# Designing a minibinder against an HNH endonuclease family protein

A tryptophan stands on a loop beside a helix bearing valine, lysine and serine. It marks one end of a broad site that continues across further helices and short strands of the target, an HNH endonuclease family protein from an unclassified Curtobacterium.

Target sequence: MLSGTLVSPYTGATIDFVRGNTTSTLVQIDHVVALENAWRTGAQQLSQREREALANDPENLFAVDGHSNSQKRSGDAATWLPADKAFRCTYVEHQVSVKSSYRLWVTPAERDAMTRILRNC

Starting 91-residue minibinder: MLRRLLDALRRYTYDPDSPNNPNNPGPPPPPRSPEDREGLREMDEPSPAQAEHVFEQLGPPDEPQTLVNSESGQRVRVWYDERGRIRSERL

Modelled complex:
Amino acid sequence: MLSGTLVSPYTGATIDFVRGNTTSTLVQIDHVVALENAWRTGAQQLSQREREALANDPENLFAVDGHSNSQKRSGDAATWLPADKAFRCTYVEHQVSVKSSYRLWVTPAERDAMTRILRNC
Amino acid sequence: MLRRLLDALRRYTYDPDSPNNPNNPGPPPPPRSPEDREGLREMDEPSPAQAEHVFEQLGPPDEPQTLVNSESGQRVRVWYDERGRIRSERL
């Protein structure tokens, strides 16, 4: 018996929650712009209040499958992209929006990868 | 929208090989002190917005769930109260 389901945006696959199993290792909260990446790209220059806003910003949060999250870690668009190609536009749009909102920067490789995705949206 | 996103990328790209580009934000910060790493950990405080976002993506389970934050290892318990409002608690 299921208590709920999640479609992981990173894979497009369904994850089932089994009734009575109240701890999930199959689902993790992912920061689309990883906090370690944000730290390296400008969050050190933000106030603590701004850092908290970044970490808790709904634009920067997804519930995803644990496998994709383990592969992504703190990678950027040049090092990792969602397996579900249909989600890649949304993924990159969220990363650019978050980085712009919090004055975070990207490397040229990251920019080039993001640009390739955005132009095909 | 596409042009706005592309303009943002140009504005926020750091490129060490083009130091005179006015859109270059400058070199990355130097390695940080141990206190800076504590600031990174403090970025992960739970909030109602985080809990609400997670439940919207889960397809509302009818029993409480404990989720693990992938970067910090923090555990967040989320549930619906008797009024149907999302509640959360850091464990």

All structures and binding effects described here are computed, and none is measured. Each trial is compared with the working design, the best one found up to that point.

Trial 1. Consider E71R. Relative to the starting design, predicted affinity is neither raised nor lowered. In a binder loop, Glu71 packs against target Ala34 and Leu35 and hydrogen-bonds to the Leu35 backbone. Arginine trades these contacts for a salt bridge with target Glu36, while nearby binder Ser70 loses its hydrogen bonds to target Ile29. The gains and losses seem to cancel, and Glu71 stays.

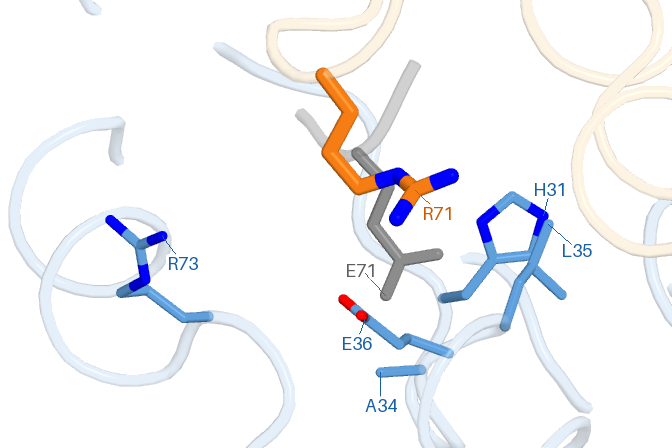
E71R near target Ala34, Leu35 and Glu36, with the old side chain gray, the new one orange and target residues blue. Each close-up shows one of several predicted models, with close polar atoms joined by dashes; a bond that most other predictions lack is treated as absent in the text.

Trial 2. Following P64A, the binder is predicted to bind less tightly. Pro64 lies in a binder loop and only grazes target Thr22. The alanine variant has no reliable modelled placement, so contacts cannot explain the loss. Proline restricts the backbone and may hold this loop in a useful shape, and the working design retains it.

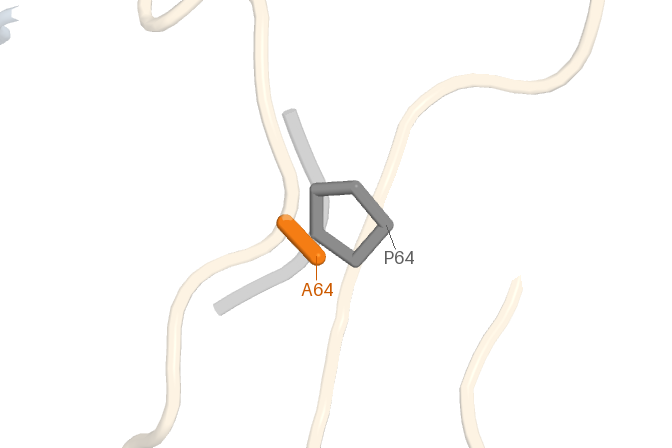
P64A, with no target residue close enough to be drawn.

Trial 3. As a result of L2F and L58F together, predicted affinity is lost. Leu2, in the binder's first helix, rests on target Leu118, and Leu58, in its third, rests on target Leu6 and Phe17. The variant cannot be positioned with confidence. A rigid ring may crowd either spot, but the two changes cannot be judged separately, and both leucines remain.

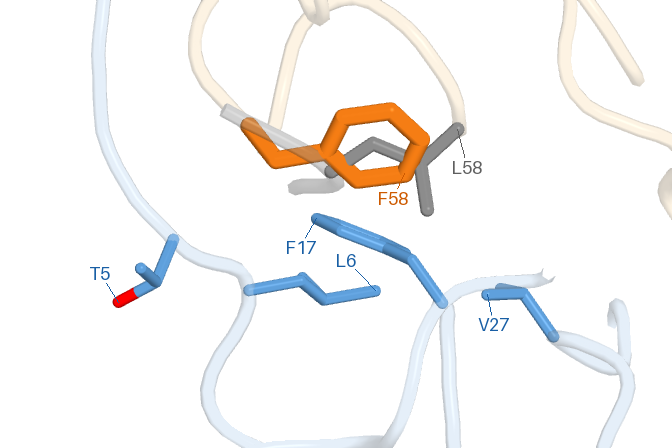
L58F among target Thr5, Leu6, Phe17 and Val27.

Trial 4. With P46H in place, the target is predicted to be engaged better. Pro46, in the loop before the binder's third helix, makes no lasting contact, whereas histidine packs against target Asn56. Binder Ser47 gives up its hydrogen bond to that asparagine, but binder Arg37 gains a salt bridge with target Glu36. The benefit may come from the polar ring's reach or from a loop freed of proline. His46 joins the working design.

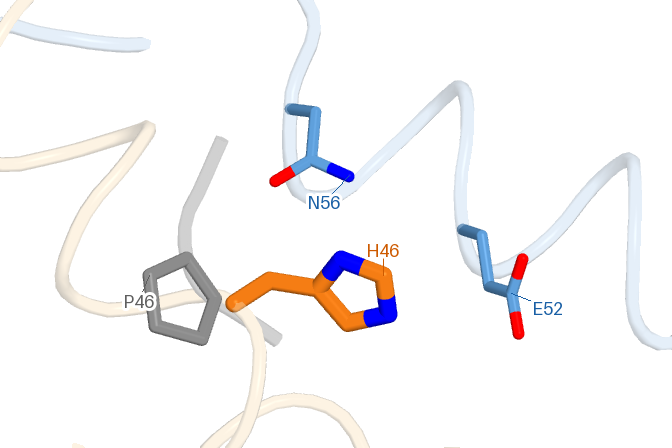
P46H beside target Glu52 and Asn56.

Trial 5. Consider P29R with L67M. Relative to the working design, computed affinity is raised. Binder Pro29, in a long loop, lies against target Trp105. Arg29 instead packs on target Gln44 and uses its backbone to hydrogen-bond with that residue and with the backbone of target Arg40. Unlike proline, arginine has a backbone NH to donate, so its charge may be incidental. On the binder's first strand, Met67 keeps leucine's contacts with target Val27 and Ile29. Neither change is tested alone, and both are carried forward.

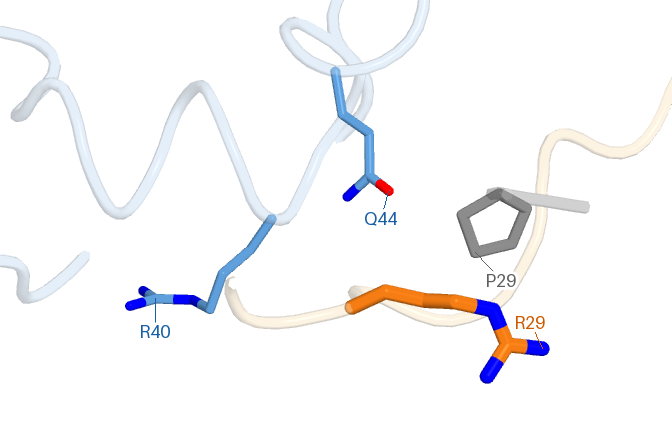
P29R near target Arg40 and Gln44, with the old binder laid onto the new pose.

Trial 6. Following D44N, H46F and A51I, the binder is expected to bind less tightly. At binder loop position 44, asparagine touches target Leu35 just as aspartate does. Phe46 leaves target Asn56 for target Ile29, while Ile51, in the third helix, loses alanine's faint contact with Ile29. The nonpolar ring may draw the loop away from a polar partner, although any of the three changes could be responsible. None is kept.

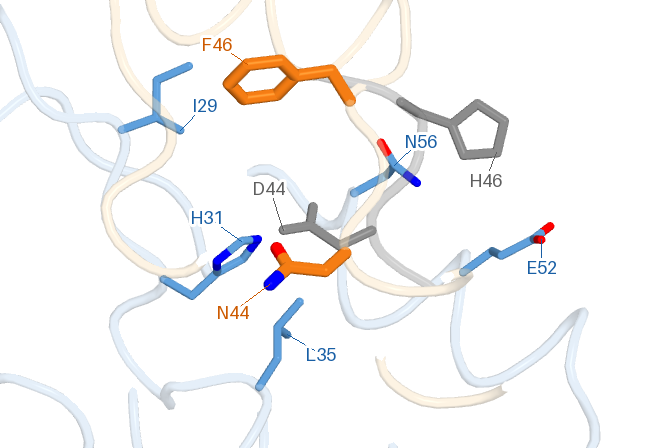
D44N and H46F with target Ile29, Leu35 and Asn56.

Trial 7. As a result of A8F, predicted affinity is gained. Ala8, in the binder's first helix, scarcely reaches target Val96 and Ser100. Phenylalanine packs against both and against target Lys99, although binder Tyr12 loses its contacts with target Ser100 and Trp105. The ring probably fills space that alanine leaves empty, covering the valine and the hydrocarbon stem of the lysine. Phe8 enters the working design.

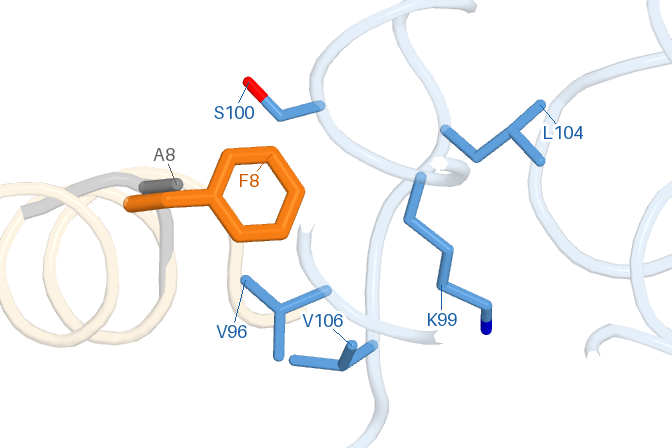
A8F against target Val96, Lys99 and Ser100.

Trial 8. With M1A, P30Y and M43N in place, the target is predicted to be engaged far worse. Binder Met1 has no regular partner, and loop residue Pro30 only brushes target Trp39 and Arg40. Met43, in the second helix, packs against target Leu35 and Arg51. No dependable pose emerges for the variant. Putting a short polar group at that packing site is a plausible cause, but this trial does not isolate it. All three changes are dropped.

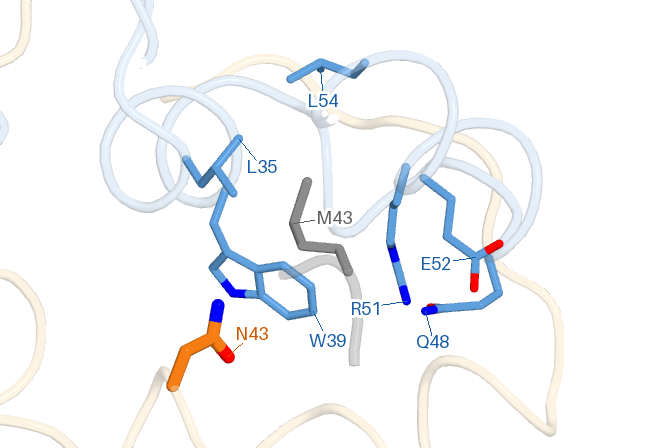
M43N near target Leu35, Trp39 and Arg51, with the variant laid onto the earlier design's pose.

Trial 9. Consider Q65M. Predicted affinity stays about level with that of the working design. Gln65, on the binder's first strand, lightly touches target Ser3 and Phe17. Methionine settles on target Phe17 and Val27, which suit its nonpolar chain. However, binder Gln57 loses its contacts with target Phe62 and Ala63, and binder Gly59 its backbone hydrogen bond to target Thr5. These losses may offset the packing, and the change is not adopted here.

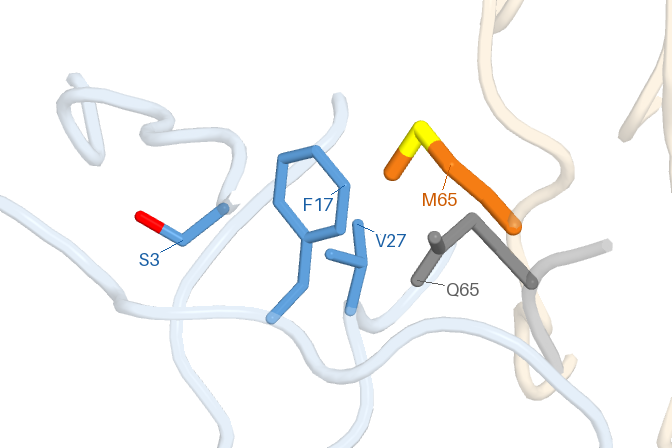
Q65M near target Ser3, Phe17 and Val27.

Trial 10. Following L40R, the binder is predicted to hold the target less tightly. Leu40, in its second helix, packs against target Leu35 and Trp39. Arginine keeps both and adds a salt bridge to target Glu36, but binder Arg29 loses its backbone bond to target Arg40. The new ion pair apparently cannot repay this disturbance and the cost of placing a charge on a hydrophobic patch. Leu40 stays.

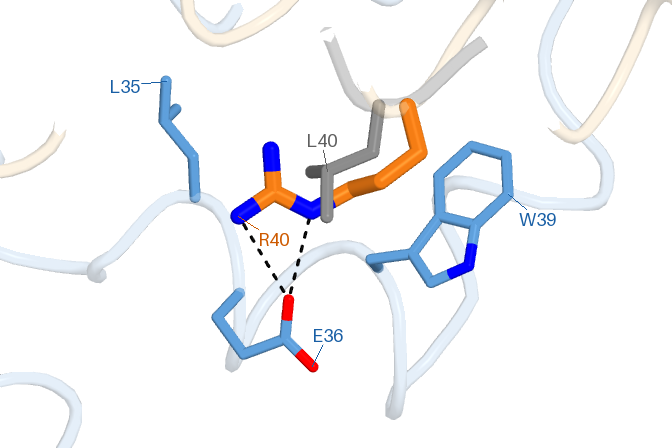
L40R with target Leu35, Glu36 and Trp39.

Trial 11. As a result of M67F, computed affinity is lost. On the binder's strand, phenylalanine meets the same target residues as methionine, Val27 and Ile29. The contacts lost at binder Gln57 and Gly59 also disappear in trial 9 without a net penalty, so they explain little. This spot may accommodate an aliphatic chain more easily than a rigid ring. Met67 is retained.

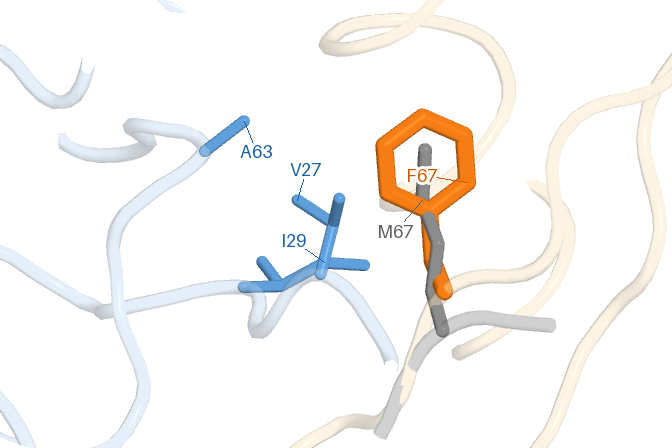
M67F beside target Val27, Ile29 and Ala63.

Trial 12. With M43T in place, modelled engagement of the target is far worse. Threonine loses methionine's packing on target Leu35 and Arg51 and touches target Ala55 instead. Neighbouring binder Asp44 also parts from Leu35. This single change suggests that position 43 needs a long nonpolar side chain, in agreement with the asparagine variant of trial 8. The working design keeps Met43.

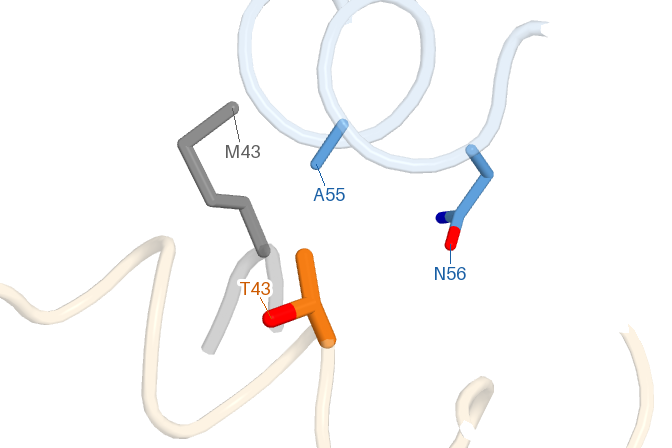
M43T near target Ala55 and Asn56, with the old binder laid onto the new pose.

Trial 13. Consider S70A. Predicted affinity is essentially unchanged. Binder Ser70, in a loop, pairs backbone to backbone with target Ile29 and makes further hydrogen bonds to that backbone and to target Asn69. Alanine preserves only the backbone pairing. The hydroxyl therefore seems to add little, perhaps because water serves its partners equally well. With no advantage to the change, Ser70 stays.

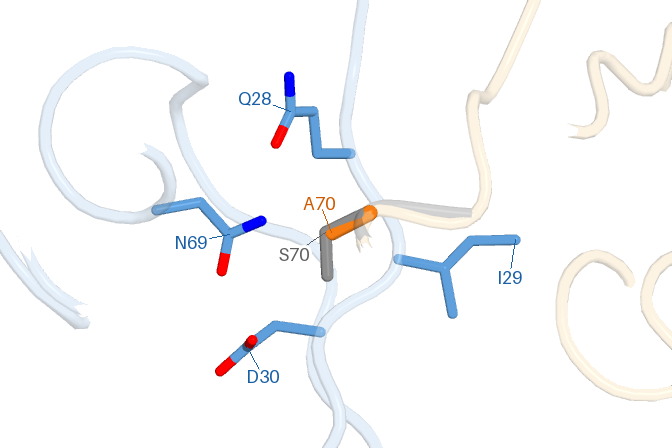
S70A beside target Gln28, Ile29, Asp30 and Asn69.

Trial 14. Following L40I, V54L and Q65M, the binder is predicted to bind more tightly. In its second helix, Ile40 keeps target Trp39 but releases target Leu35, while binder Met43 now reaches Trp39 too. In the third helix, Leu54 retains valine's contacts with target Leu61, Phe62 and Ala63 and extends to target Ile29. Met65 again covers target Phe17 and Val27. Because Q65M alone is neutral, the gain probably depends on the other changes or on their combination, perhaps through fuller hydrophobic packing. All three are carried forward.

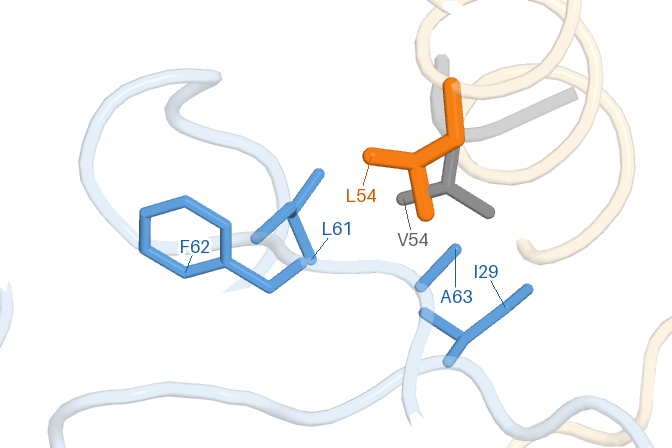
V54L among target Ile29, Leu61, Phe62 and Ala63.

Trial 15. As a result of L54Y and E71F, much predicted affinity is lost. Binder Tyr54 touches only target Ile29, giving up Leu61, Phe62 and Ala63. Binder Phe71 packs on target Glu36 in place of glutamate's contacts with target His31 and Leu35. Binder Gln50 and His53 also lose contacts, suggesting that the third helix is displaced. Tyrosine may be too bulky here, but its effect cannot be separated from that of Phe71. Neither change is kept.

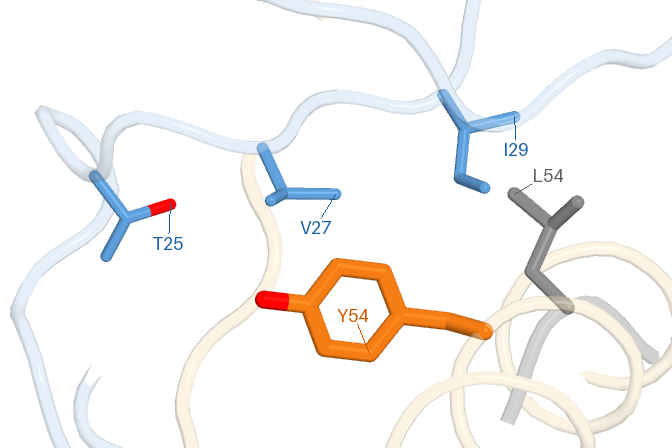
L54Y near target Thr25, Val27 and Ile29, with the old binder laid onto the new pose.

Trial 16. With F8M in place, the target is expected to be engaged worse. Methionine in the binder's first helix still meets target Val96 and Ser100 but misses Lys99, and binder Leu9 loses target Arg111. Since both alanine and methionine trail phenylalanine, this position appears to favor a broad, flat side chain. Phe8 remains.

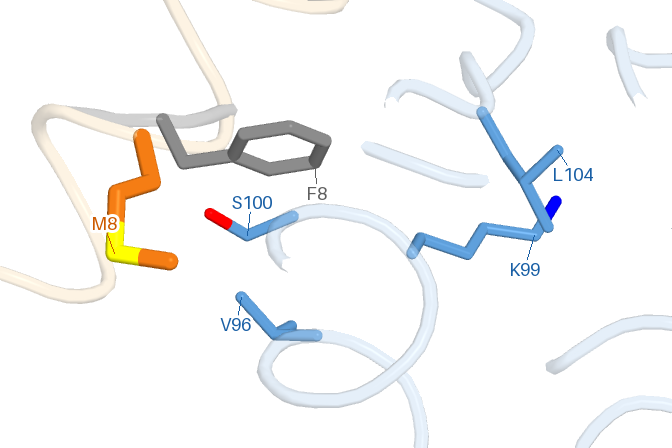
F8M against target Val96, Lys99 and Ser100.

The best design overall is that of trial 14, carrying A8F, P29R, L40I, P46H, V54L, Q65M and L67M. It is predicted to bind far better than the starting design, with a confidently modelled interface.

Final sequence: MLRRLLDFLRRYTYDPDSPNNPNNPGPPRPPRSPEDREGIREMDEHSPAQAEHLFEQLGPPDEPMTMVNSESGQRVRVWYDERGRIRSERL

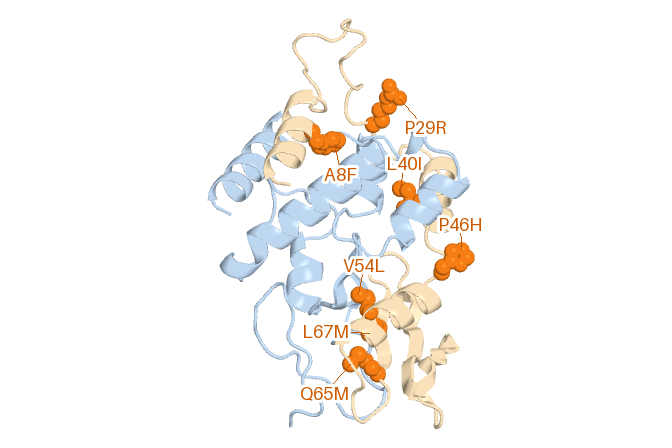
The whole final complex, with the target pale blue, the binder pale orange and side chains that differ from the start shown as orange spheres.

For this target, the predictions favor nonpolar side chains matched in shape to three patches. Along target Val96, Lys99 and Leu118, they favor an aromatic ring at binder position 8, flanked by the leucines at 2, 5 and 9. At target Leu35, Trp39 and Arg51, they favor a long methionine at binder position 43 and an aliphatic residue at 40. Across target Phe17, Val27, Ile29 and Leu61 to Ala63, the best design uses leucine at binder positions 54 and 58 and methionine at 65 and 67.

Backbone hydrogen bonds tie these patches together, joining binder Tyr12 and Tyr14 to target Val106, binder Arg29 to target Arg40, and binder Val68 and Ser70 to the stretch around target Ile29. The predictions also favor proline at binder position 64 and histidine at 46, although His46 has no steady contact in the final model.

They disfavor short polar residues at binder position 43, arginine at 40 and phenylalanine at 67, with less certain evidence against aromatic rings at 2, 46, 54, 58 and 71. A new salt bridge to target Glu36 brings no predicted benefit from position 40 or 71, so it is a poor reason to disturb existing packing.